# Single changes to a nanobody against the toxin RelE

The target is the addiction module toxin RelE from an unclassified Candidatus Peregrinibacteria: MKFKVLFAPEVQQKLGKIAKDFLSDIKKLKKIVACIENECENHEDLRKKAGIKKIVTSKNGYKLEFGKQHRALLTIEDDEIKIREVFYETKASDYSRILNTLFKQDVFYPKK

The starting nanobody, numbered sequentially like the target and not by an antibody scheme, is: EVQLVESGGGLVQAGGSLRLSCVASGIKLDSFLLAWYRQPPGNERDWVATIVLATGSYADSVKGRFTVSRDNAKNTLYLQMNSLEPEDTATYYCWDFDRDIWGQGTLVTVSS

Here is the predicted structure of the unmutated complex.
Amino acid sequence: MKFKVLFAPEVQQKLGKIAKDFLSDIKKLKKIVACIENECENHEDLRKKAGIKKIVTSKNGYKLEFGKQHRALLTIEDDEIKIREVFYETKASDYSRILNTLFKQDVFYPKK
Amino acid sequence: EVQLVESGGGLVQAGGSLRLSCVASGIKLDSFLLAWYRQPPGNERDWVATIVLATGSYADSVKGRFTVSRDNAKNTLYLQMNSLEPEDTATYYCWDFDRDIWGQGTLVTVSS
């Protein structure tokens, strides 16, 4: 199975702002995305190669880290990895609660 | 051989509009992140706008007046500039984050 990484419009906007002051972190995210799309064939690969970790308190929530303090929250639906949130984490966050507010997102890019 | 070439600059009166183009040659301009910067005469290069996939983000000074867009089929990044002010006078540069290449710039002069 080949995965495709998709981004909500809100995430795209935030990444554009993050790039201003945290360019190296955006480069790390790009490398992780390339790894997911080119080197991962199953969920074990996502965990081991791309660093995607299940959120224990969420039924379909996952996180990844890009840079020291940037986090992405995502869901996985078949071959689609949907990035629903990105943020700079200064204190412990309730990832499951954050994701629960984002299930209404229905537009993702790039389109097929 | 790989180049970004900006065009569409020129002299315009305050309140006017211009559309800048940045055309890629030697590559497809399908980059994850593209941006516009500007360098006012005698000043540092300032961020103007970024587009990540389909979604733009903007510096506060241009929000509501400028729109960044892309047409991947035409290998072109655009900056639509409305309600131009003399403070918008600068050389405008496009930047491809993925390839870390810059255009040579196009001069915009806004007269009172």
């Amino acid at each position: 199975m080949k995965f495709k990484v998709l981004f909500a419009p809100e995430v795209q906007q935030k990444l554009g702002k993050i790039a201003k002051d945290f360019l190296s972190d955006i480069k790390k995210l790009k490398k992780i995305v390339a790894c997911i799309e080119n080197e991962c064939e199953n969920h074990e690969d996502l965990r081991k190669k791309a660093g995607i970790k299940k959120i224990v308190t969420s039924k379909n929530g996952y996180k990844l880290e890009f840079g020291k303090q940037h986090r992405a929250l995502l869901t996985i639906e078949d071959d689609e990895i949907k990035i629903r949130e990105v943020f700079y984490e200064t204190k412990a966050s309730d990832y499951s609660r954050i994701l629960n507010t984002l299930f209404k997102q229905d537009v993702f890019y790039p389109k097929k | 051989e790989v180049q970004l070439v900006e065009s569409g600059g020129g002299l315009v009166q305050a309140g006017g509009s211009l559309r800048l183009s940045c055309v890629a040659s030697g590559i497809k301009l399908d980059s994850f992140l593209l941006a516009w910067y500007r360098q006012p005469p005698g000043n540092e290069r300032d961020w103007v706008a970024t587009i990540v996939l389909a979604t733009g983000s903007y510096a506060d000074s241009v929000k509501g007046r400028f729109t960044v867009s892309r047409d991947n089929a035409k290998n072109t990044l655009y900056l639509q500039m409305n309600s131009l002010e003399p403070e918008d006078t600068a050389t405008y540069y496009c930047w491809d984050f993925d390839r870390d290449i810059w255009g040579q710039g196009t001069l915009v002069t806004v007269s009172s």

All structures here are models, and every effect on binding is predicted from them, not measured.

Variant 1. The first change is S to T at position 57, in CDR2 of the binder, where the serine rests against the target's K17. According to the prediction, threonine makes the binder worse at holding the target. T57 keeps the K17 contact, reaches the target's G16 and hydrogen bonds to the backbone of Q13. The added contacts bring no net gain, perhaps because a branched side chain is awkward so close to a helix. The starting design remains the incumbent.

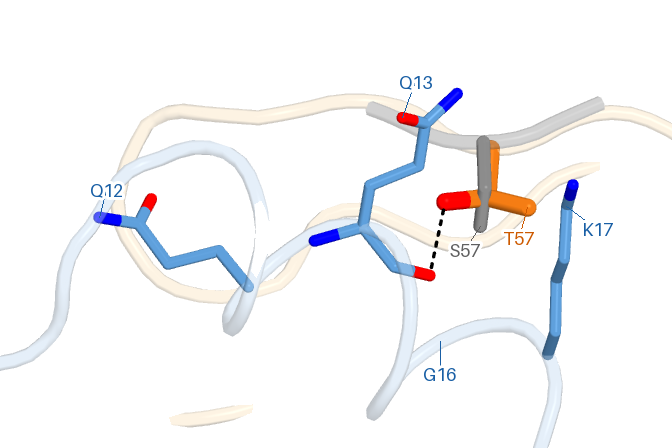
S to T at position 57, with the old side chain in gray, the new one in orange and the target's Q12, Q13, G16 and K17 in blue. Dashes in these pictures mark polar contacts in a single prediction; some don't hold up in repeat predictions, and the text doesn't count them.

Variant 2. Next is T to N at position 55, also in CDR2. The threonine lies against the target's Q12 and Q13, and hydrogen bonds to Q12 through both backbone and side chain. In the asparagine variant, the modelled interaction is weakened. N55 preserves the hydrogen bonding but trades Q13 for the target's P9. Threonine's compact shape probably suits this spot in a way that polarity alone cannot replace.

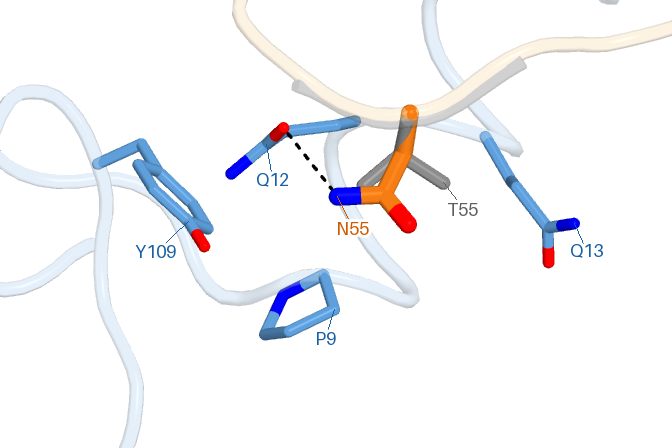
T to N at position 55, shown with the target's P9, Q12, Q13 and Y109.

Variant 3. In CDR1 the change is L to S at position 33, where the leucine only grazes the target's A19 and I26. Predicted affinity with serine is greatly reduced, and the model cannot place the binder with confidence. Such light contacts hardly explain the loss. The leucine may provide hydrophobic support for the surrounding loops.

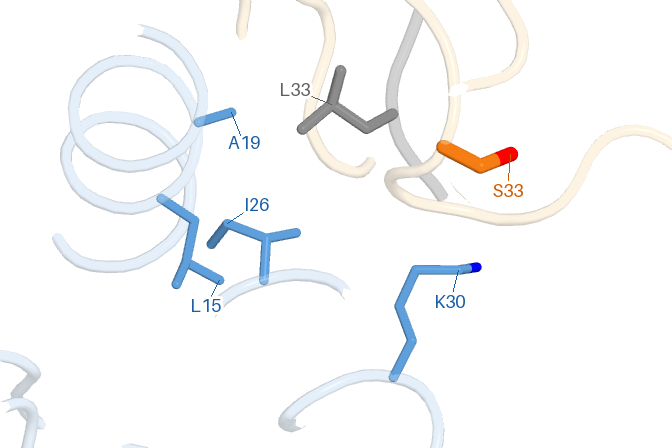
L to S at position 33, with the target's L15, A19, I26 and K30.

Variant 4. This one is S to F at position 57, putting an aromatic ring where the serine meets the target's K17. With phenylalanine in place, binding is presumably much reduced. No reliable arrangement of the complex emerges. Taken with the threonine result, this suggests there is little spare room between this position and the target helix.

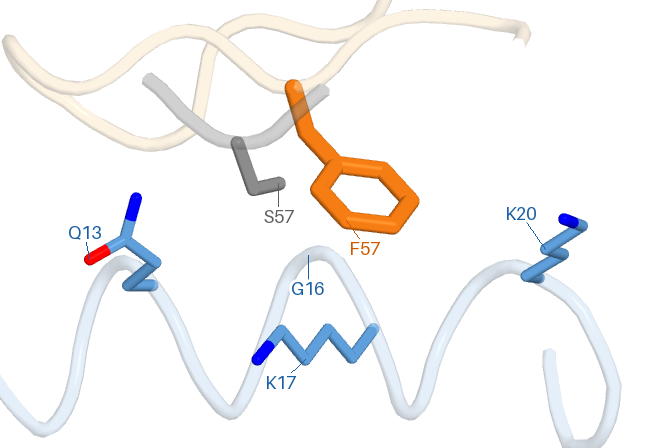
S to F at position 57, beside the target's Q13, G16, K17 and K20.

Variant 5. The change is V to L at position 52, a CDR2 residue that sits against the target's Q12 and L15. Should leucine go in, recognition of the target is expected to deteriorate sharply. L52 touches the same residues, while the binder's W47 picks up the target's K17 and the binder's S57 picks up Q13. Nothing in those contacts accounts for the drop, though the longer side chain may nudge the binder out of a close fit.

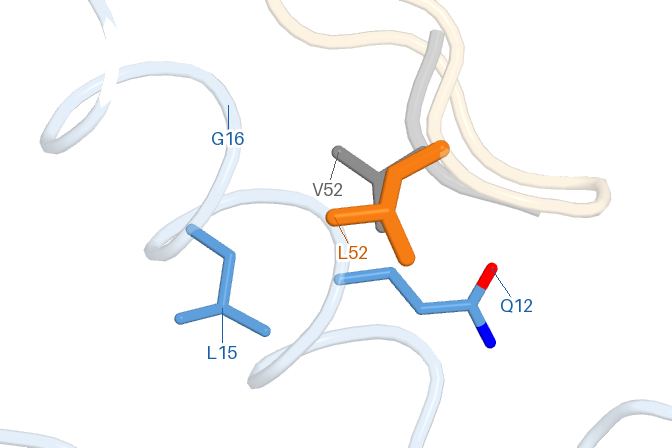
V to L at position 52, with the target's Q12, L15 and G16.

Variant 6. In CDR3 the change is W to L at position 95, where the tryptophan lies on the target's L23. If tested, the leucine variant should come out far behind the incumbent. L95 has no consistent contact with the target. It is still hydrophobic, but apparently lacks the reach and breadth that let the indole ring cover L23.

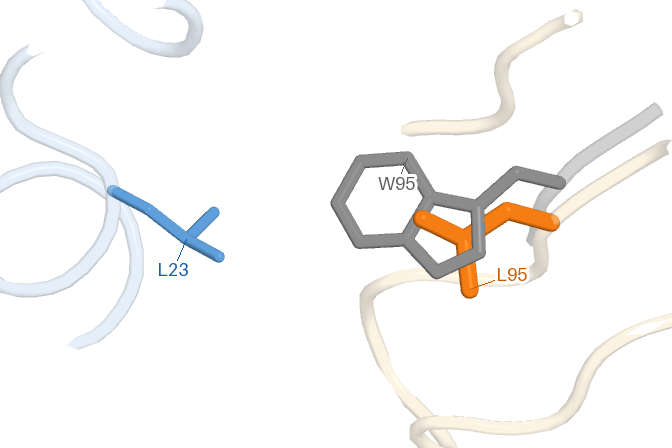
W to L at position 95, shown with the target's L23.

Variant 7. Further along CDR3 comes D to G at position 98. The aspartate lies against the target's K30 and forms a salt bridge with it. The prediction has glycine making the binder much worse at holding the target, with no dependable binding geometry. Losing the charge pair is the likely cause, although glycine could also loosen the loop.

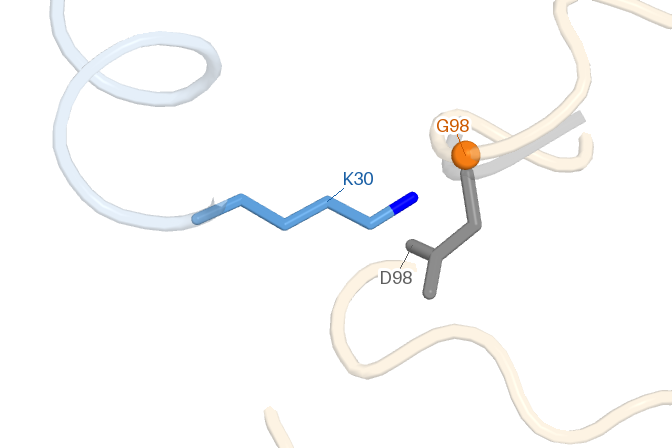
D to G at position 98, with the variant laid onto the earlier design's pose and the target's K30 drawn.

Variant 8. Here the change is G to R at position 56, in CDR2, where the glycine just brushes the target's Q13. In the arginine variant, the computed interaction is severely weakened, and the binder's placement becomes uncertain. The original contact is too slight to explain this. Glycine may permit a backbone shape that other residues adopt poorly, which would matter because the binder's neighboring A54 and T55 hydrogen bond to the target's Q12.

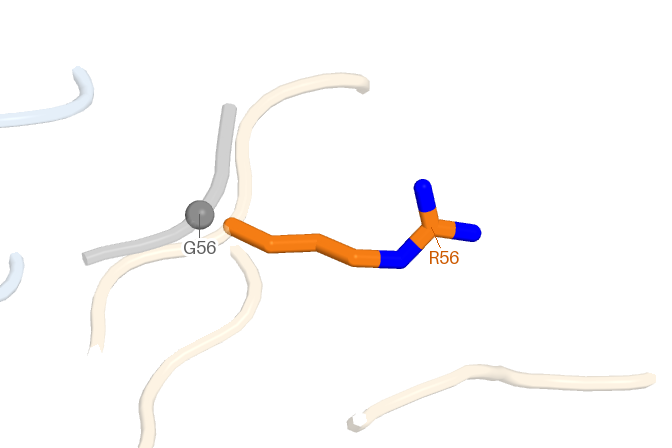
G to R at position 56, with no target residue close enough to be drawn.

Variant 9. The next change is L to N at position 53. This CDR2 leucine nestles among the target's F7, Q12 and Y109. Affinity after the change is predicted to fall steeply, and the model settles on no convincing complex. Asparagine is close to leucine in size, so the trouble is probably a polar amide placed against aromatic rings that favor a greasy partner.

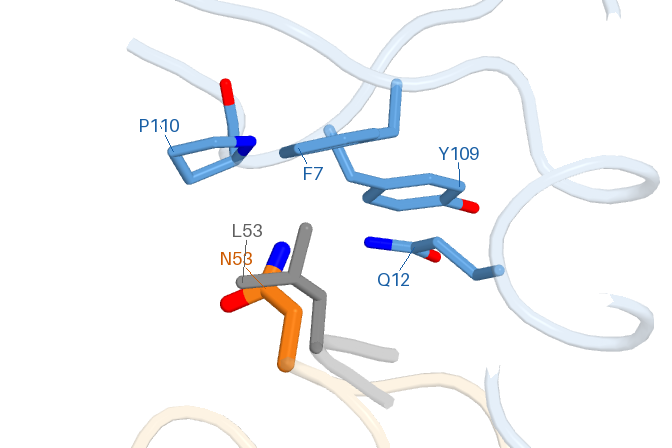
L to N at position 53, among the target's F7, Q12, Y109 and P110.

Variant 10. At the same site the change is L to V at position 53, shortening the side chain that touches the target's F7, Q12 and Y109. With valine, binding is presumably reduced, though less than with asparagine. V53 holds on to Q12 and Y109 and meets the target's P110, but loses F7. Hydrophobic character seems to preserve the docking, while leucine's length is needed to reach F7.

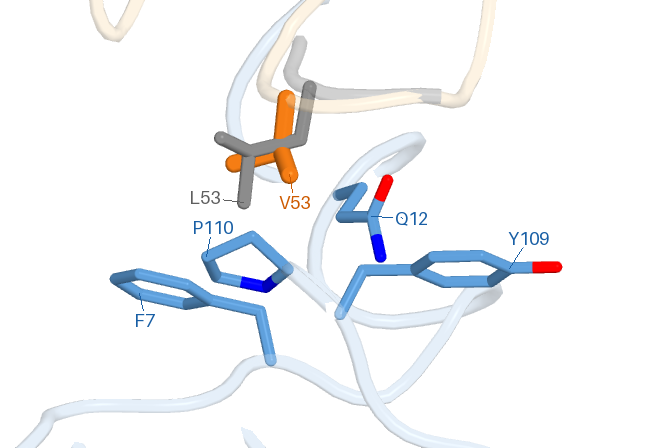
L to V at position 53, with the target's F7, Q12, Y109 and P110.

Variant 11. Back in CDR1, the change is L to K at position 33, replacing the leucine that lightly contacts the target's A19 and I26. Should this change be made, recognition is predicted to deteriorate badly. The model finds no trustworthy way to dock the binder. Since a short polar residue and a long charged one both fare poorly, the position probably needs a hydrophobic side chain.

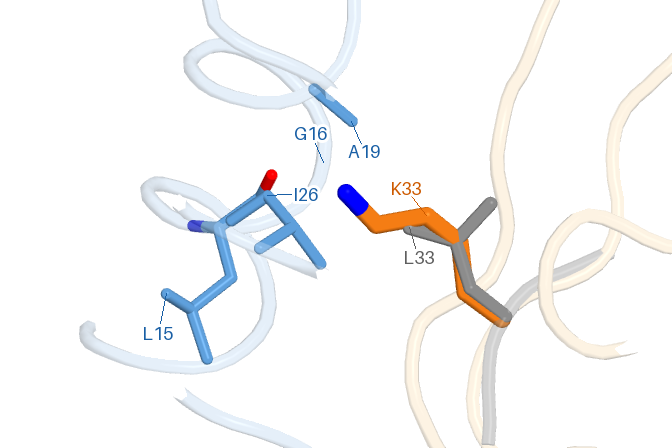
L to K at position 33, with the variant laid onto the earlier design's pose near the target's L15, G16, A19 and I26.

Variant 12. The change is G to Y at position 56, again replacing the glycine at the edge of the target's Q13. If tested, this variant is expected to trail the incumbent by a wide margin. Its position on the target is unresolved. Tyrosine and arginine differ in chemistry but have the same effect, which points to a need for glycine's flexibility or small size.

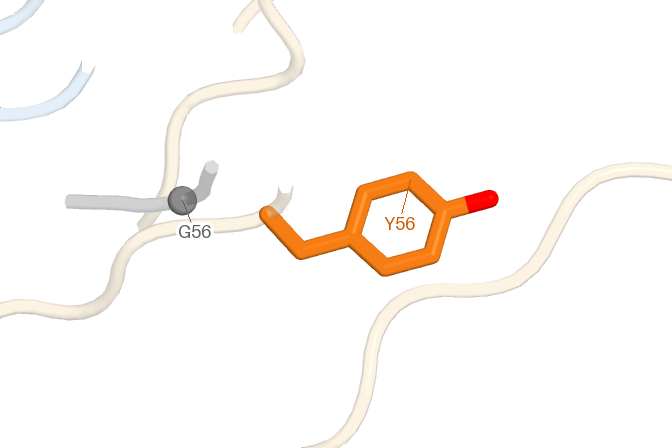
G to Y at position 56, where no target residue is near enough to be drawn.

Variant 13. Now comes V to Y at position 52, where the valine contacts the target's Q12 and L15. According to the prediction, tyrosine leaves the binder far less able to hold the target, and no credible complex forms in the model. Leucine was already poorly tolerated, so the simplest reading is a tight space that valine fills and larger residues overfill.

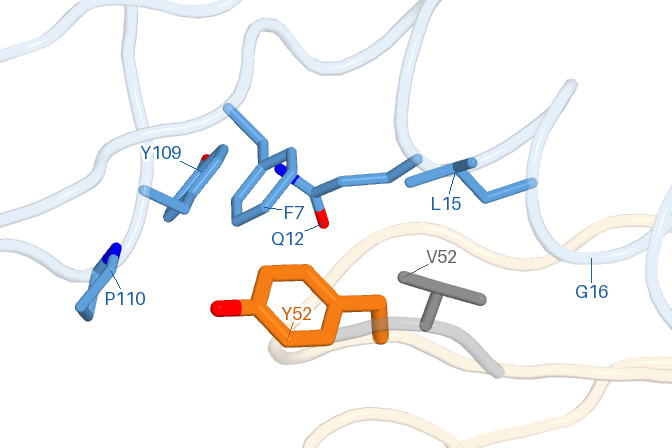
V to Y at position 52, with the target's F7, Q12, L15, G16, Y109 and P110.

Variant 14. The change is S to A at position 57, removing the hydroxyl from the residue beside the target's K17. In the alanine variant, the predicted interaction is strengthened. A57 gives up K17 and sits against the target's Q13 and G16. Because G16 has no side chain, a lone methyl group can plausibly settle close to the helix, where threonine and phenylalanine would be too bulky. This variant becomes the incumbent.

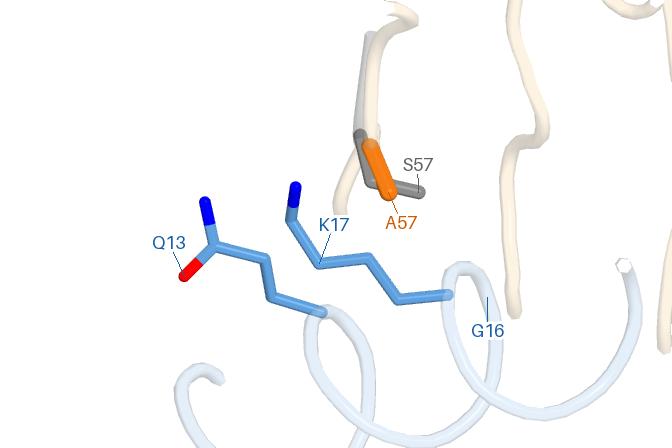
S to A at position 57, with the target's Q13, G16 and K17.

Variant 15. With A57 carried forward, the change is F to D at position 97, in CDR3. In the incumbent, the phenylalanine lies across the target's L23, I26, K27 and K30. Predicted affinity with aspartate is improved. D97 gives up the hydrophobic contacts with L23 and I26 and forms salt bridges with K27 and K30. These lysines sit about a helical turn apart, well placed to share a carboxylate, and the charge pairing apparently outweighs the lost packing. The incumbent now carries A57 and D97.

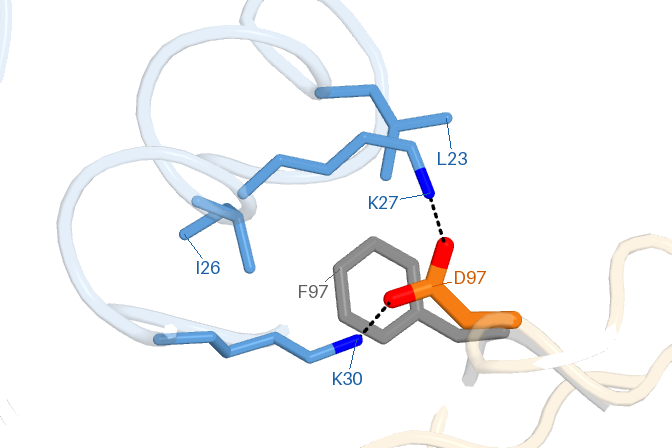
F to D at position 97, with the target's L23, I26, K27 and K30.

Variant 16. On that background the change is F to W at position 32, in CDR1, where the phenylalanine touches the target's F7, L15 and K30. With tryptophan applied, binding is presumably much reduced. W32 keeps F7 and K30 but exchanges L15 for the target's L29 and V33. Elsewhere, the binder's L33 meets the target's A19 and the binder's A57 meets K17, while D97 loses its salt bridge to K27. The larger ring seems to shift the binder at the expense of better interactions, and the change is not kept.

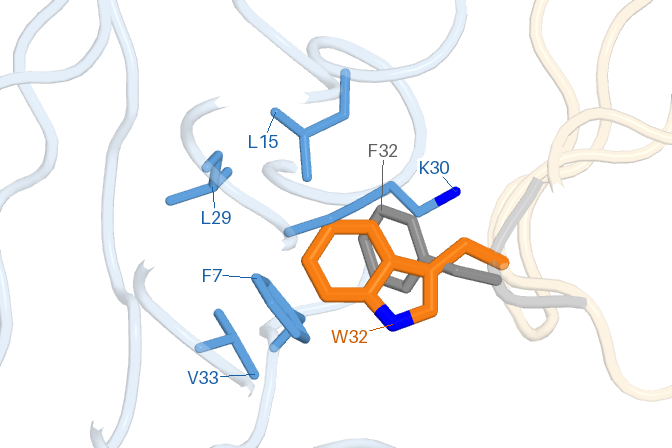
F to W at position 32, with the target's F7, L15, L29, K30 and V33.

The best design is variant 15, which combines S to A at position 57 with F to D at position 97. It is predicted to bind far better than the starting nanobody, although confidence in its modelled interface is only moderate. Its sequence is: EVQLVESGGGLVQAGGSLRLSCVASGIKLDSFLLAWYRQPPGNERDWVATIVLATGAYADSVKGRFTVSRDNAKNTLYLQMNSLEPEDTATYYCWDDDRDIWGQGTLVTVSS

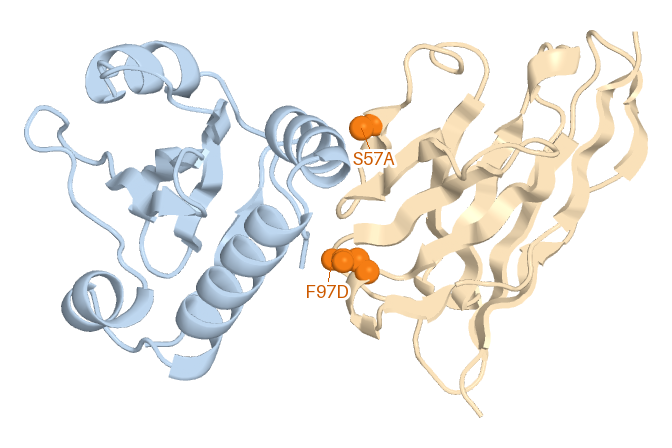
The whole final complex, with the target in pale blue, the binder in pale orange and the side chains that differ from the start as orange spheres.

Against this target, the predictions favor a binder that combines closely fitted hydrophobic residues with acidic ones facing the lysines. Around the target's F7, Q12, L15 and Y109, that means phenylalanine at binder position 32, valine at 52 and leucine at 53. The binder's A54 and T55 supply hydrogen bonds to the target's Q12, and the loop does best with glycine at 56 and a small nonpolar residue at 57, against the target's Q13 and G16. In CDR3, the models prefer a broad aromatic side chain at 95 to cover the target's L23, with aspartate at 97 for K27 and K30 and at 98 for K30.

The same predictions argue against extra bulk at binder positions 32, 52, 56 and 57, shorter side chains at 53 and 95, polar residues at 33 and 53, asparagine at 55 and loss of the acid at 98. Light contact does not make a position free to change, as the binder's L33 and G56 show, and variants that add contacts can still lose predicted affinity.